# Reshaping a nanobody against bacterial thioredoxin

An aspartate on a helix near the N-terminus of bacterial thioredoxin, a small redox protein, sat cradled by a loop of the starting nanobody. Beside it lay a hydrophobic surface built from helices and strands.

Target sequence: MSTVELTKENFDQVVSQNDFVLIDFWASWCGPCRQFAPVYEGASERHQDLVFAKVDTEAQPELAAAFEIRSIPTLMIVRENVAVFSQPGALPEPALEDVIGQARGLDMDEVRKSIEDAQ

Starting nanobody: QVQLVESGGGLVRPGGSLRLSCAASGSTSGIIIMGWYRQAPGKQRELVARIGLFGTADYADSVKGRFTISRDNAKNAVYLQMNSLKPEDTAVYYCNAEQLRLPGSNYWGQGTQVTVSS

A model of the two together, with the target as the first chain:
């Protein structure tokens, strides 16, 4: 199993120590979350250089609240402490692979510059 | 947009203490790191202390054991308790916040002056 459970106890360490983190916000009662889980786990096995984290929103309400998660599943992709993708909804495998590929292709200096210019 | 407002700076004698406060307002969801930086005249801005969303703190070597950073997520506030102050601690102290949201950003306060002098 290549996914990491993200909790209030390890959140600070996981995000500070890794430059490319995906986060799946989910709950056991959520049907679409259960459909997304094998897609996410499969991606974690194909992309072992990336951190695939999961937040159980029932077990970690402080984390869910901190990011104002209003719909599950929600996938967030974080590169170098910058959120580069955040959208609700389960993705099929081809869409997830496409999003990962686009995130890998980002020039983070240009991304940070664009954010600064918009401020 | 996030706005950061520092308070608590001032003049203090060597060996004294000050407590800095910084309150975040606006769209504060996703602030994962808050911290304090300082800039003395003629010097570059340097990290003093930073604290993660759940309390993991990191300090510059020059302030370890003397300064303590803490965070109140309910108030979106960060604090710096500065003890055993030295003239070398004289600087403008800036609050900083790193936000993990679309669009993510790094925010700075206007700064608060700390002067340690006889």
């Amino acid at each position: 199993m290549s996914t990491v459970e993200l909790t209030k106890e390890n959140f600070d360490q996981v995000v500070s120590q890794n430059d490319f983190v995906l986060i799946d916000f989910w709950a056991s009662w959520c049907g679409p979350c259960r459909q997304f889980a094998p897609v996410y786990e499969g991606a974690s096995e194909r992309h072992q250089d990336l951190v695939f984290a999961k937040v159980d929103t029932e077990a970690q309400p402080e984390l869910a609240a901190a990011f104002e998660i209003r719909s599950i599943p929600t996938l967030m992709i974080v590169r170098e402490n910058v959120a580069v993708f955040s959208q609700p909804g389960a993705l099929p495998e081809p869409a997830l692979e496409d999003v990962i590929g686009q995130a890998r292709g980002l020039d983070m200096d240009e991304v940070r510059k664009s954010i600064e210019d918009a401020q | 947009q996030v706005q950061l407002v520092e308070s608590g700076g001032g003049l203090v004698r060597p060996g004294g203490s000050l407590r800095l406060s910084c309150a975040a307002s606006g769209s504060t969801s996703g602030i994962i790191i808050m911290g304090w930086y300082r800039q003395a005249p003629g010097k570059q801005r340097e990290l003093v202390a930073r604290i993660g969303l759940f309390g993991t703190a990191d300090y510059a070597d020059s302030v370890k054991g003397r300064f303590t950073i803490s965070r109140d997520n309910a108030k979106n506030a960060v604090y710096l308790q500065m003890n055993s102050l030295k003239p070398e601690d004289t600087a403008v102290y800036y609050c900083n916040a790193e936000q993990l949201r679309l669009p993510g950003s790094n925010y700075w306060g206007q700064g608060t002056q700390v002067t340690v002098s006889s």

Every structure and every verdict on binding here came from computation rather than experiment. Residues are numbered sequentially along each chain, not by an antibody scheme.

The aspartate was target D12, which formed hydrogen bonds with the binder's CDR2 backbone from L53 to T56. Binder I32, L53 and F54 gathered around target F11, while L100 and L102 in CDR3 lay against the target's strands. Each mutant was built on the running best, initially this design.

## Mutant 1: G104F/S105Q

With G104F/S105Q, predicted binding moved downward. Binder G104 had grazed target I115, and binder S105 had hydrogen-bonded to target Q119. The mutant could not be placed reliably, so its contacts were unknown. Replacing a flexible glycine with a large ring may have distorted CDR3, but neither change was tested alone.

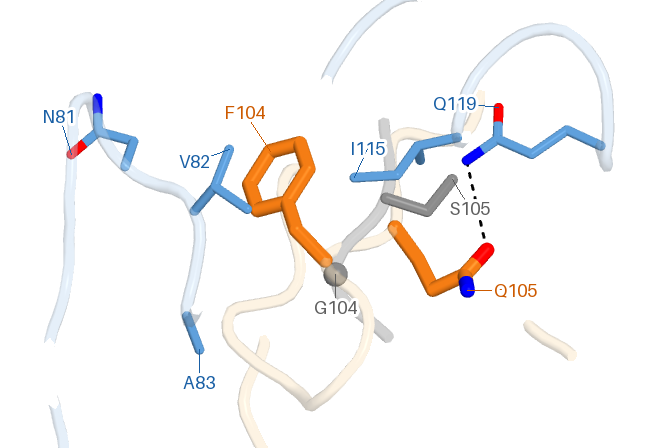
G104F/S105Q near target A83, I115 and Q119, with old side chains in gray, new ones in orange and target residues in blue. In every panel, a dashed line is a polar contact in that particular model; the discussion ignores those that don't recur across predictions.

## Mutant 2: G55V/R101Y/L102T

Against the running best, G55V/R101Y/L102T likely lost on predicted binding. The backbone of binder G55 had bonded to target D12, binder R101 had brushed target A83, and binder L102 had covered target A83 to S86. No dependable pose emerged. Valine could have strained the CDR2 turn, or threonine offered the strand too little hydrophobic surface.

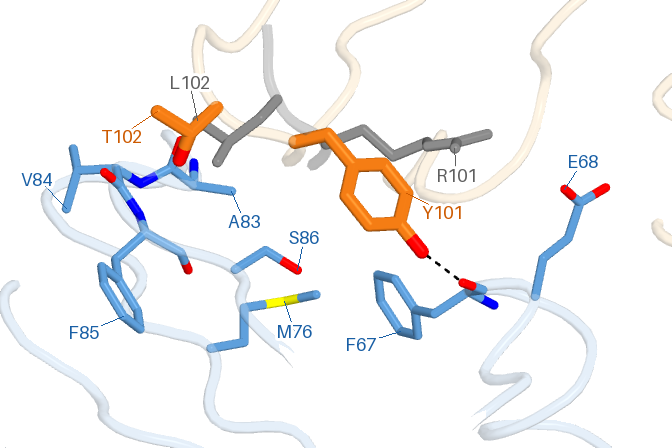
R101Y and L102T beside target E68 and the strand from A83 to S86.

## Mutant 3: S29R/L53I/Q99H

S29R/L53I/Q99H probably left the modelled binder holding the target less tightly. Binder S29 had rested on target E68, and binder L53 had met target F11 while its backbone bonded to D12. Binder Q99 had no steady partner. With the mutant's position uncertain, the contacts could not identify the costly change.

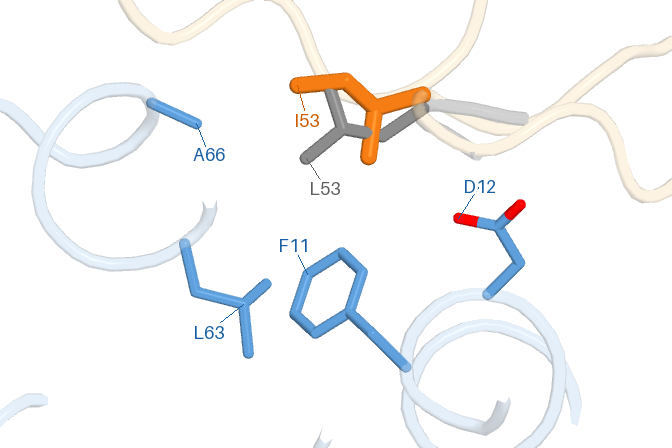
L53I among target F11, D12, L63 and A66.

## Mutant 4: N106I

For N106I, the predicted direction of binding was upward. Binder N106 had only skimmed target Q119, whereas I106 reached it with a backbone hydrogen bond. Since isoleucine's side chain cannot form hydrogen bonds, it may have helped by favoring a better-placed backbone. This mutant became the running best.

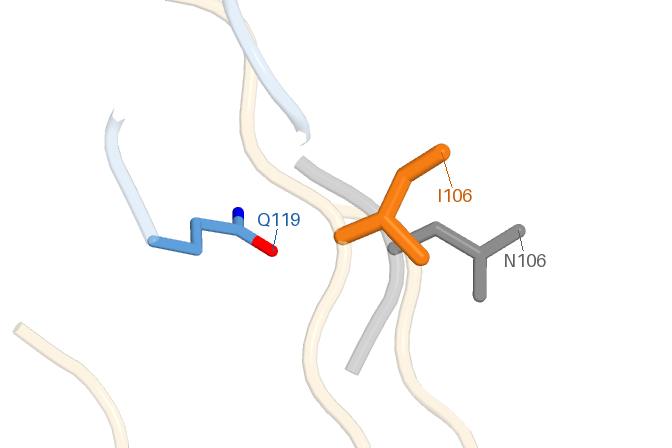
N106I next to target Q119.

## Mutant 5: G52R/L102I/S105K

G52R/L102I/S105K was predicted to lose to the running best on binding. Binder G52 had lightly touched target D12, binder S105 had skimmed target I115 and Q119, and binder L102 had lain along the target's strand. The new complex was too uncertain to read. Long charged side chains, or altered branching against the strand, might have spoiled the fit.

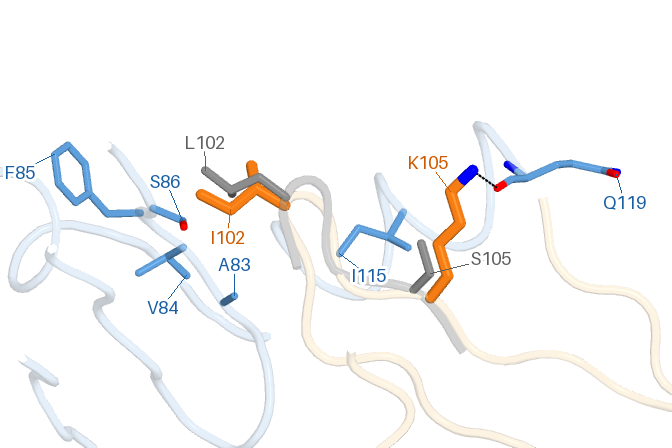
L102I and S105K with target A83 to S86, I115 and Q119.

## Mutant 6: L100Q

By prediction, L100Q probably left the binder attached less tightly. Binder L100 had nestled among target F67, M76, V78, V82 and A83, and the mutant had no trustworthy pose. Glutamine's amide needs hydrogen-bond partners that these nonpolar side chains cannot supply, so burying it was plausibly expensive.

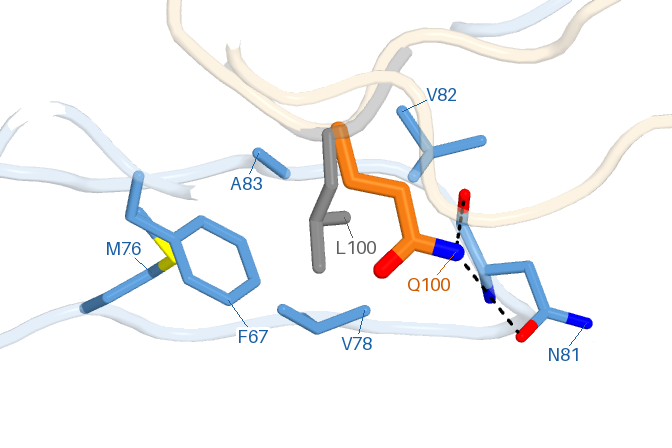
L100Q facing target F67, M76, V78, V82 and A83.

## Mutant 7: S29A/G52F/E98L

S29A/G52F/E98L sent computed binding upward. Where binder G52 had scarcely reached target D12, F52 lay across target D12, V15 and S16. Binder A29 still met target E68, and binder L98, like the glutamate before it, only grazed target N81. Elsewhere, binder I33, F54 and Y107 gained packing on target N81, D12 and Q119, respectively.

Filling empty space beside the helix was the most visible explanation, although the ring's contribution was not isolated. All three changes were carried forward.

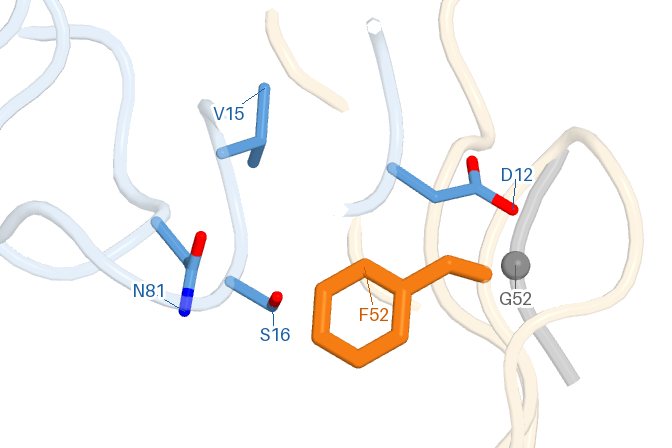
G52F beside target D12, V15 and S16.

## Mutant 8: R101V

Against the running best, R101V likely lost on predicted binding, and by a wide margin. By this stage binder R101 formed a salt bridge with target E68. Valine, short and uncharged, managed only a glancing contact with target A83, suggesting that arginine's reach and charge mattered.

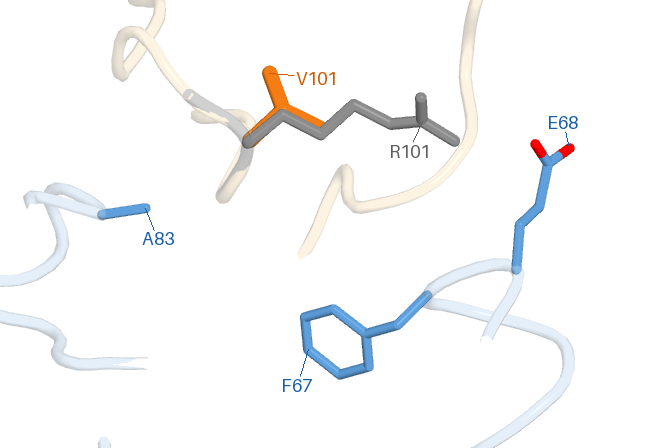
R101V near target F67, E68 and A83.

## Mutant 9: R101D

R101D probably loosened the binder's predicted hold. Aspartate could not replace the salt bridge to target E68 and hardly reached target A83. Binder L102 also lost packing on target A83 and S86, as did binder Y107 on target Q119, though binder L53 gained target A66. Since neutral valine had also lost, the missing bridge was a simpler explanation than charge repulsion.

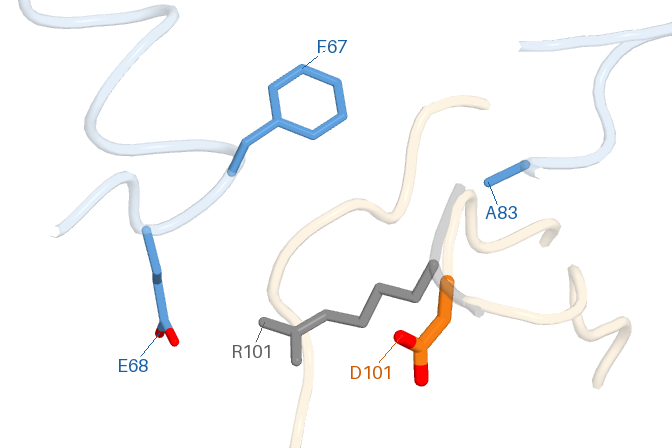
R101D near target F67, E68 and A83.

## Mutant 10: L98R

With L98R, predicted binding showed no clear movement. Binder L98 had brushed target N81, and R98 hydrogen-bonded to the backbone of target E80. A new hydrogen bond can be offset by the cost of shedding water and fixing a flexible side chain, which may have happened here. The running best kept its leucine.

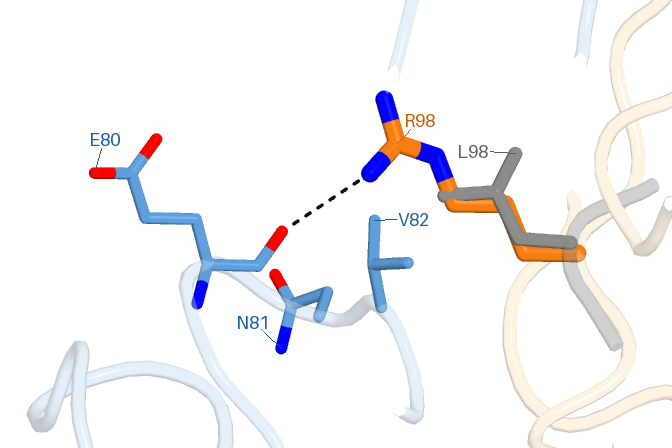
L98R by target E80, N81 and V82.

## Mutant 11: L100M

Against the running best, L100M likely won on computed binding. Binder M100 retained leucine's packing on target F67, V78 and N81 but gave up V82 and A83, so the contacts alone did not explain the gain. Unbranched, flexible methionine may have settled into the hydrophobic patch with less strain. The change was kept.

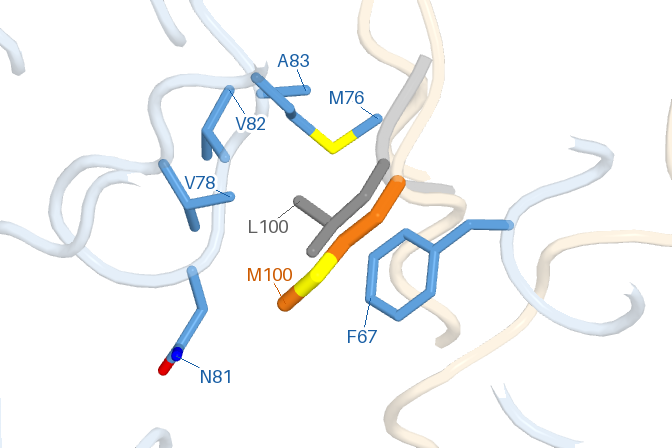
L100M among target F67, V78, N81, V82 and A83.

## Mutant 12: S105Y

S105Y probably left the modelled binder bound less tightly. Like serine, the binder's new tyrosine made only marginal contact with target I115 and Q119, although binder L98 gained packing on target N81. In this version of the loop, the ring apparently added bulk without finding a surface to rest on.

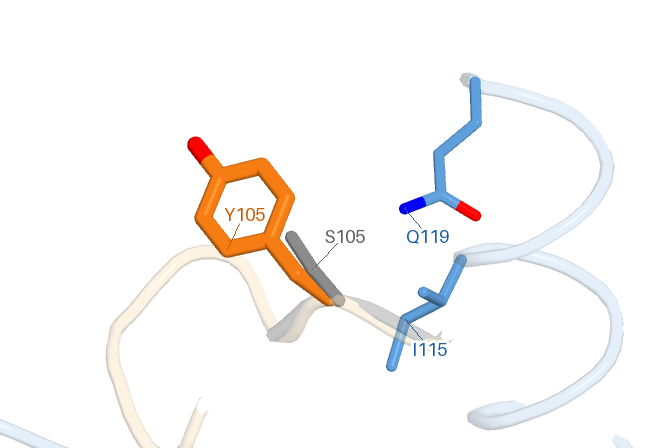
S105Y beside target I115 and Q119.

## Mutant 13: I32V/R101V

For I32V/R101V, the expected direction of binding was downward. Binder V32 preserved isoleucine's contacts with target F11 and F67, and binder L98 gained target N81, but binder V101 gave up the salt bridge to target E68. That loss seemed the likelier cause, given the earlier result for R101V.

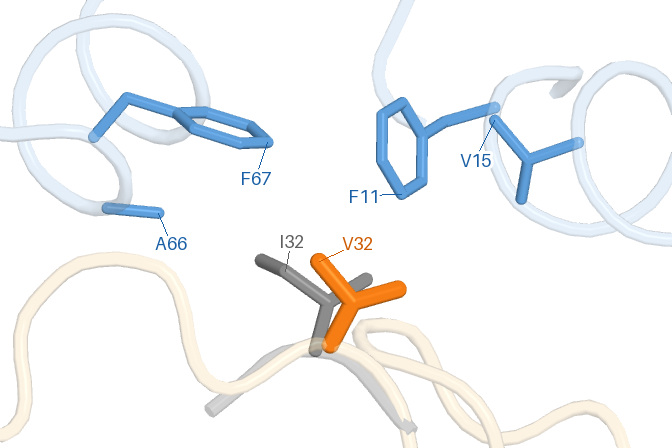
I32V among target F11, V15, A66 and F67.

## Mutant 14: R101V

R101V alone was predicted to lose on binding to the running best, which now carried M100. The bridge to target E68 again gave way to a faint touch on target A83. This change was therefore enough to cause a loss without I32V, whose own effect remained unknown.

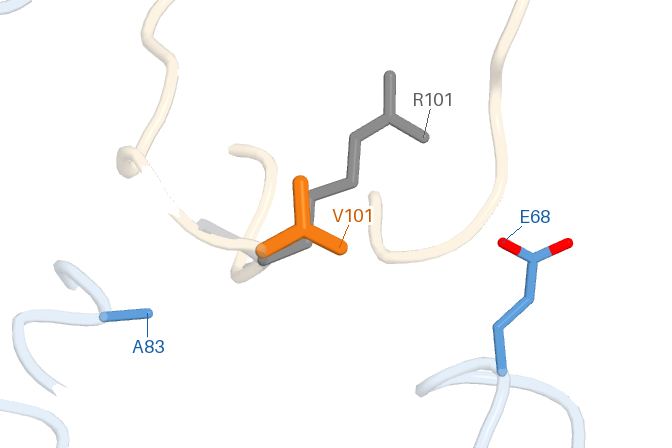
R101V with target E68 and A83.

## Mutant 15: F54Y/T56R/L98H

By prediction, F54Y/T56R/L98H probably left the binder holding on about as tightly. Binder Y54 kept phenylalanine's contacts with target K8, F11, D12 and L63. Binder R56 traded threonine's side-chain hydrogen bond to target D12 for one to S16, keeping the backbone bond. Binder H98 bonded to the backbone of target N81, which leucine had merely grazed. The changes may have been individually neutral or may have cancelled, and none was kept.

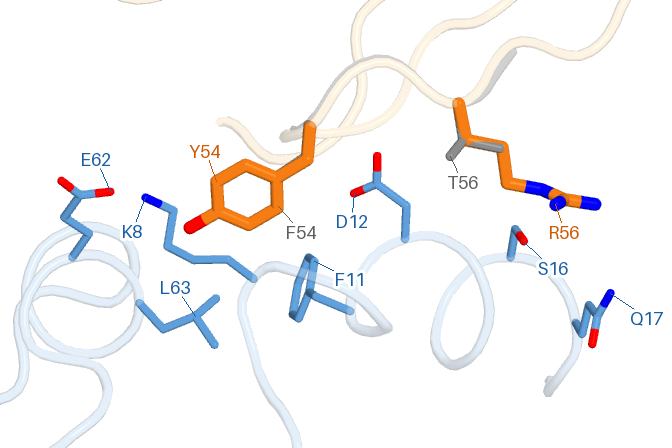
F54Y and T56R around target K8, F11, D12, S16 and L63.

## Mutant 16: F54V

F54V drove predicted binding sharply downward. Binder V54 still met target K8 and D12 and kept its backbone hydrogen bond, but lost target F11 and L63. New packing of binder L98 on target N81 did not compensate. Phenylalanine and tyrosine had both reached those hydrophobic residues, and valine was apparently too short.

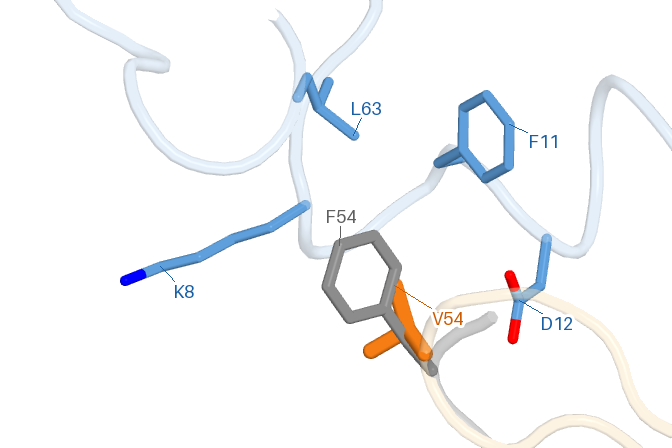
F54V facing target K8, F11, D12 and L63.

## Mutant 17: S105Y/I106N

Against the running best, S105Y/I106N likely won on predicted binding. Binder Y105 now rested on target I115, which serine had only skimmed. Binder I106 had packed against target R112, I115 and E116, with a backbone bond to Q119. The restored N106 paired backbone to backbone with target I115 and D117, packed against I115 and E116, and hydrogen-bonded to E116. Binder L53, F54 and L98 gained target A66, E62 and N81, respectively, while binder Y107 lost its packing on target Q119.

S105Y alone had lost, and isoleucine had earlier beaten asparagine, so these neighbors seemed to depend on context, perhaps through how the loop met the target's tail. Both changes were carried forward.

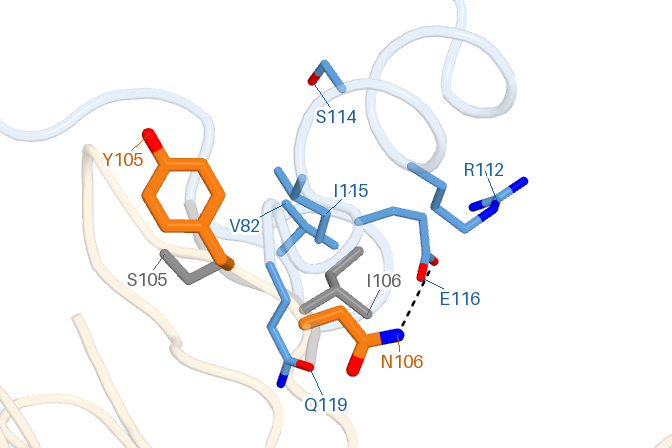
S105Y/I106N along target R112, I115, E116 and Q119.

## Mutant 18: F52R

F52R probably left the modelled binder gripping far less tightly. Binder R52 kept contact with target D12 and S16 but lost V15, and formed no salt bridge with the aspartate. Farther away, binder N106 lost its packing and backbone bond with target I115, and binder I32 replaced I33 against target N81. The ring seemed to provide hydrophobic cover, and perhaps support for the wider pose, that arginine could not.

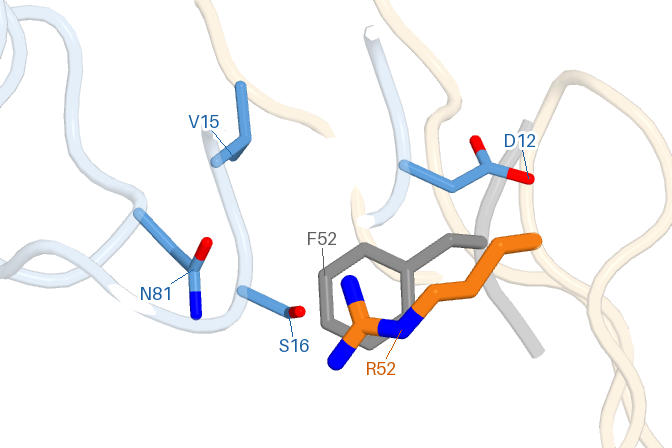
F52R beside target D12, V15, S16 and N81.

## Mutant 19: Y105H/N106L

With Y105H/N106L, computed binding went downward. Binder H105 lay against target A118 instead of I115. Binder L106 kept the packing on target I115 and E116 and the backbone bond to I115, but lost the hydrogen bonds to E116 and D117. Binder W108 also lost its bond to target E116. A thinner polar network was a plausible cause, though the changes were not separated.

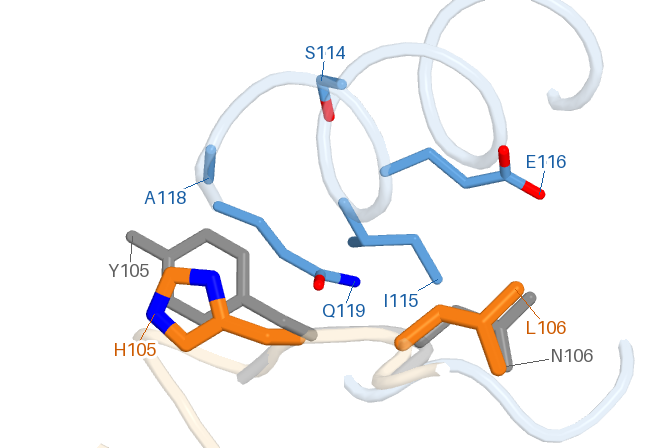
Y105H/N106L near target I115, E116 and A118.

## The resulting design

The overall best was mutant 17, with predicted binding far better than that of the starting nanobody. It carried S29A/G52F/E98L/L100M/S105Y, position 106 having returned to asparagine.

Final sequence: QVQLVESGGGLVRPGGSLRLSCAASGSTAGIIIMGWYRQAPGKQRELVARIFLFGTADYADSVKGRFTISRDNAKNAVYLQMNSLKPEDTAVYYCNALQMRLPGYNYWGQGTQVTVSS

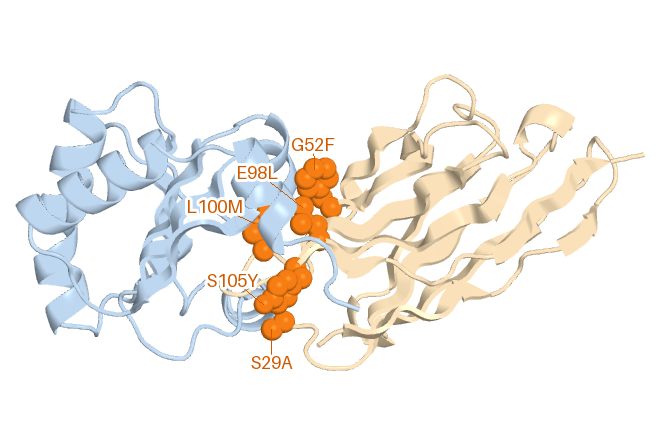
The whole final complex, with the target in pale blue, the binder in pale orange and side chains that differ from the start as orange spheres.

## What this target wants from a binder

Around target D12, the predictions favored a CDR2 backbone that supplied hydrogen bonds, together with aromatic side chains: binder F52 over target V15, and a ring at binder position 54 reaching target F11 and L63. Arginine at 52 and valine at 54 were both strongly disfavored.

At target F67 and V78, they favored a hydrophobic side chain at binder position 100, with methionine ahead of leucine and glutamine best avoided. Next door, binder R101 paired with target E68, and neither valine nor aspartate could stand in for it. Binder position 98 was more tolerant, and extra hydrogen bonds there brought no clear predicted gain.

Along the target's tail, from I115 to D117, the predictions favored binder Y105 and N106 together, combining aromatic packing with hydrogen bonds. These positions were best chosen as a pair, since the same tyrosine was disfavored beside isoleucine.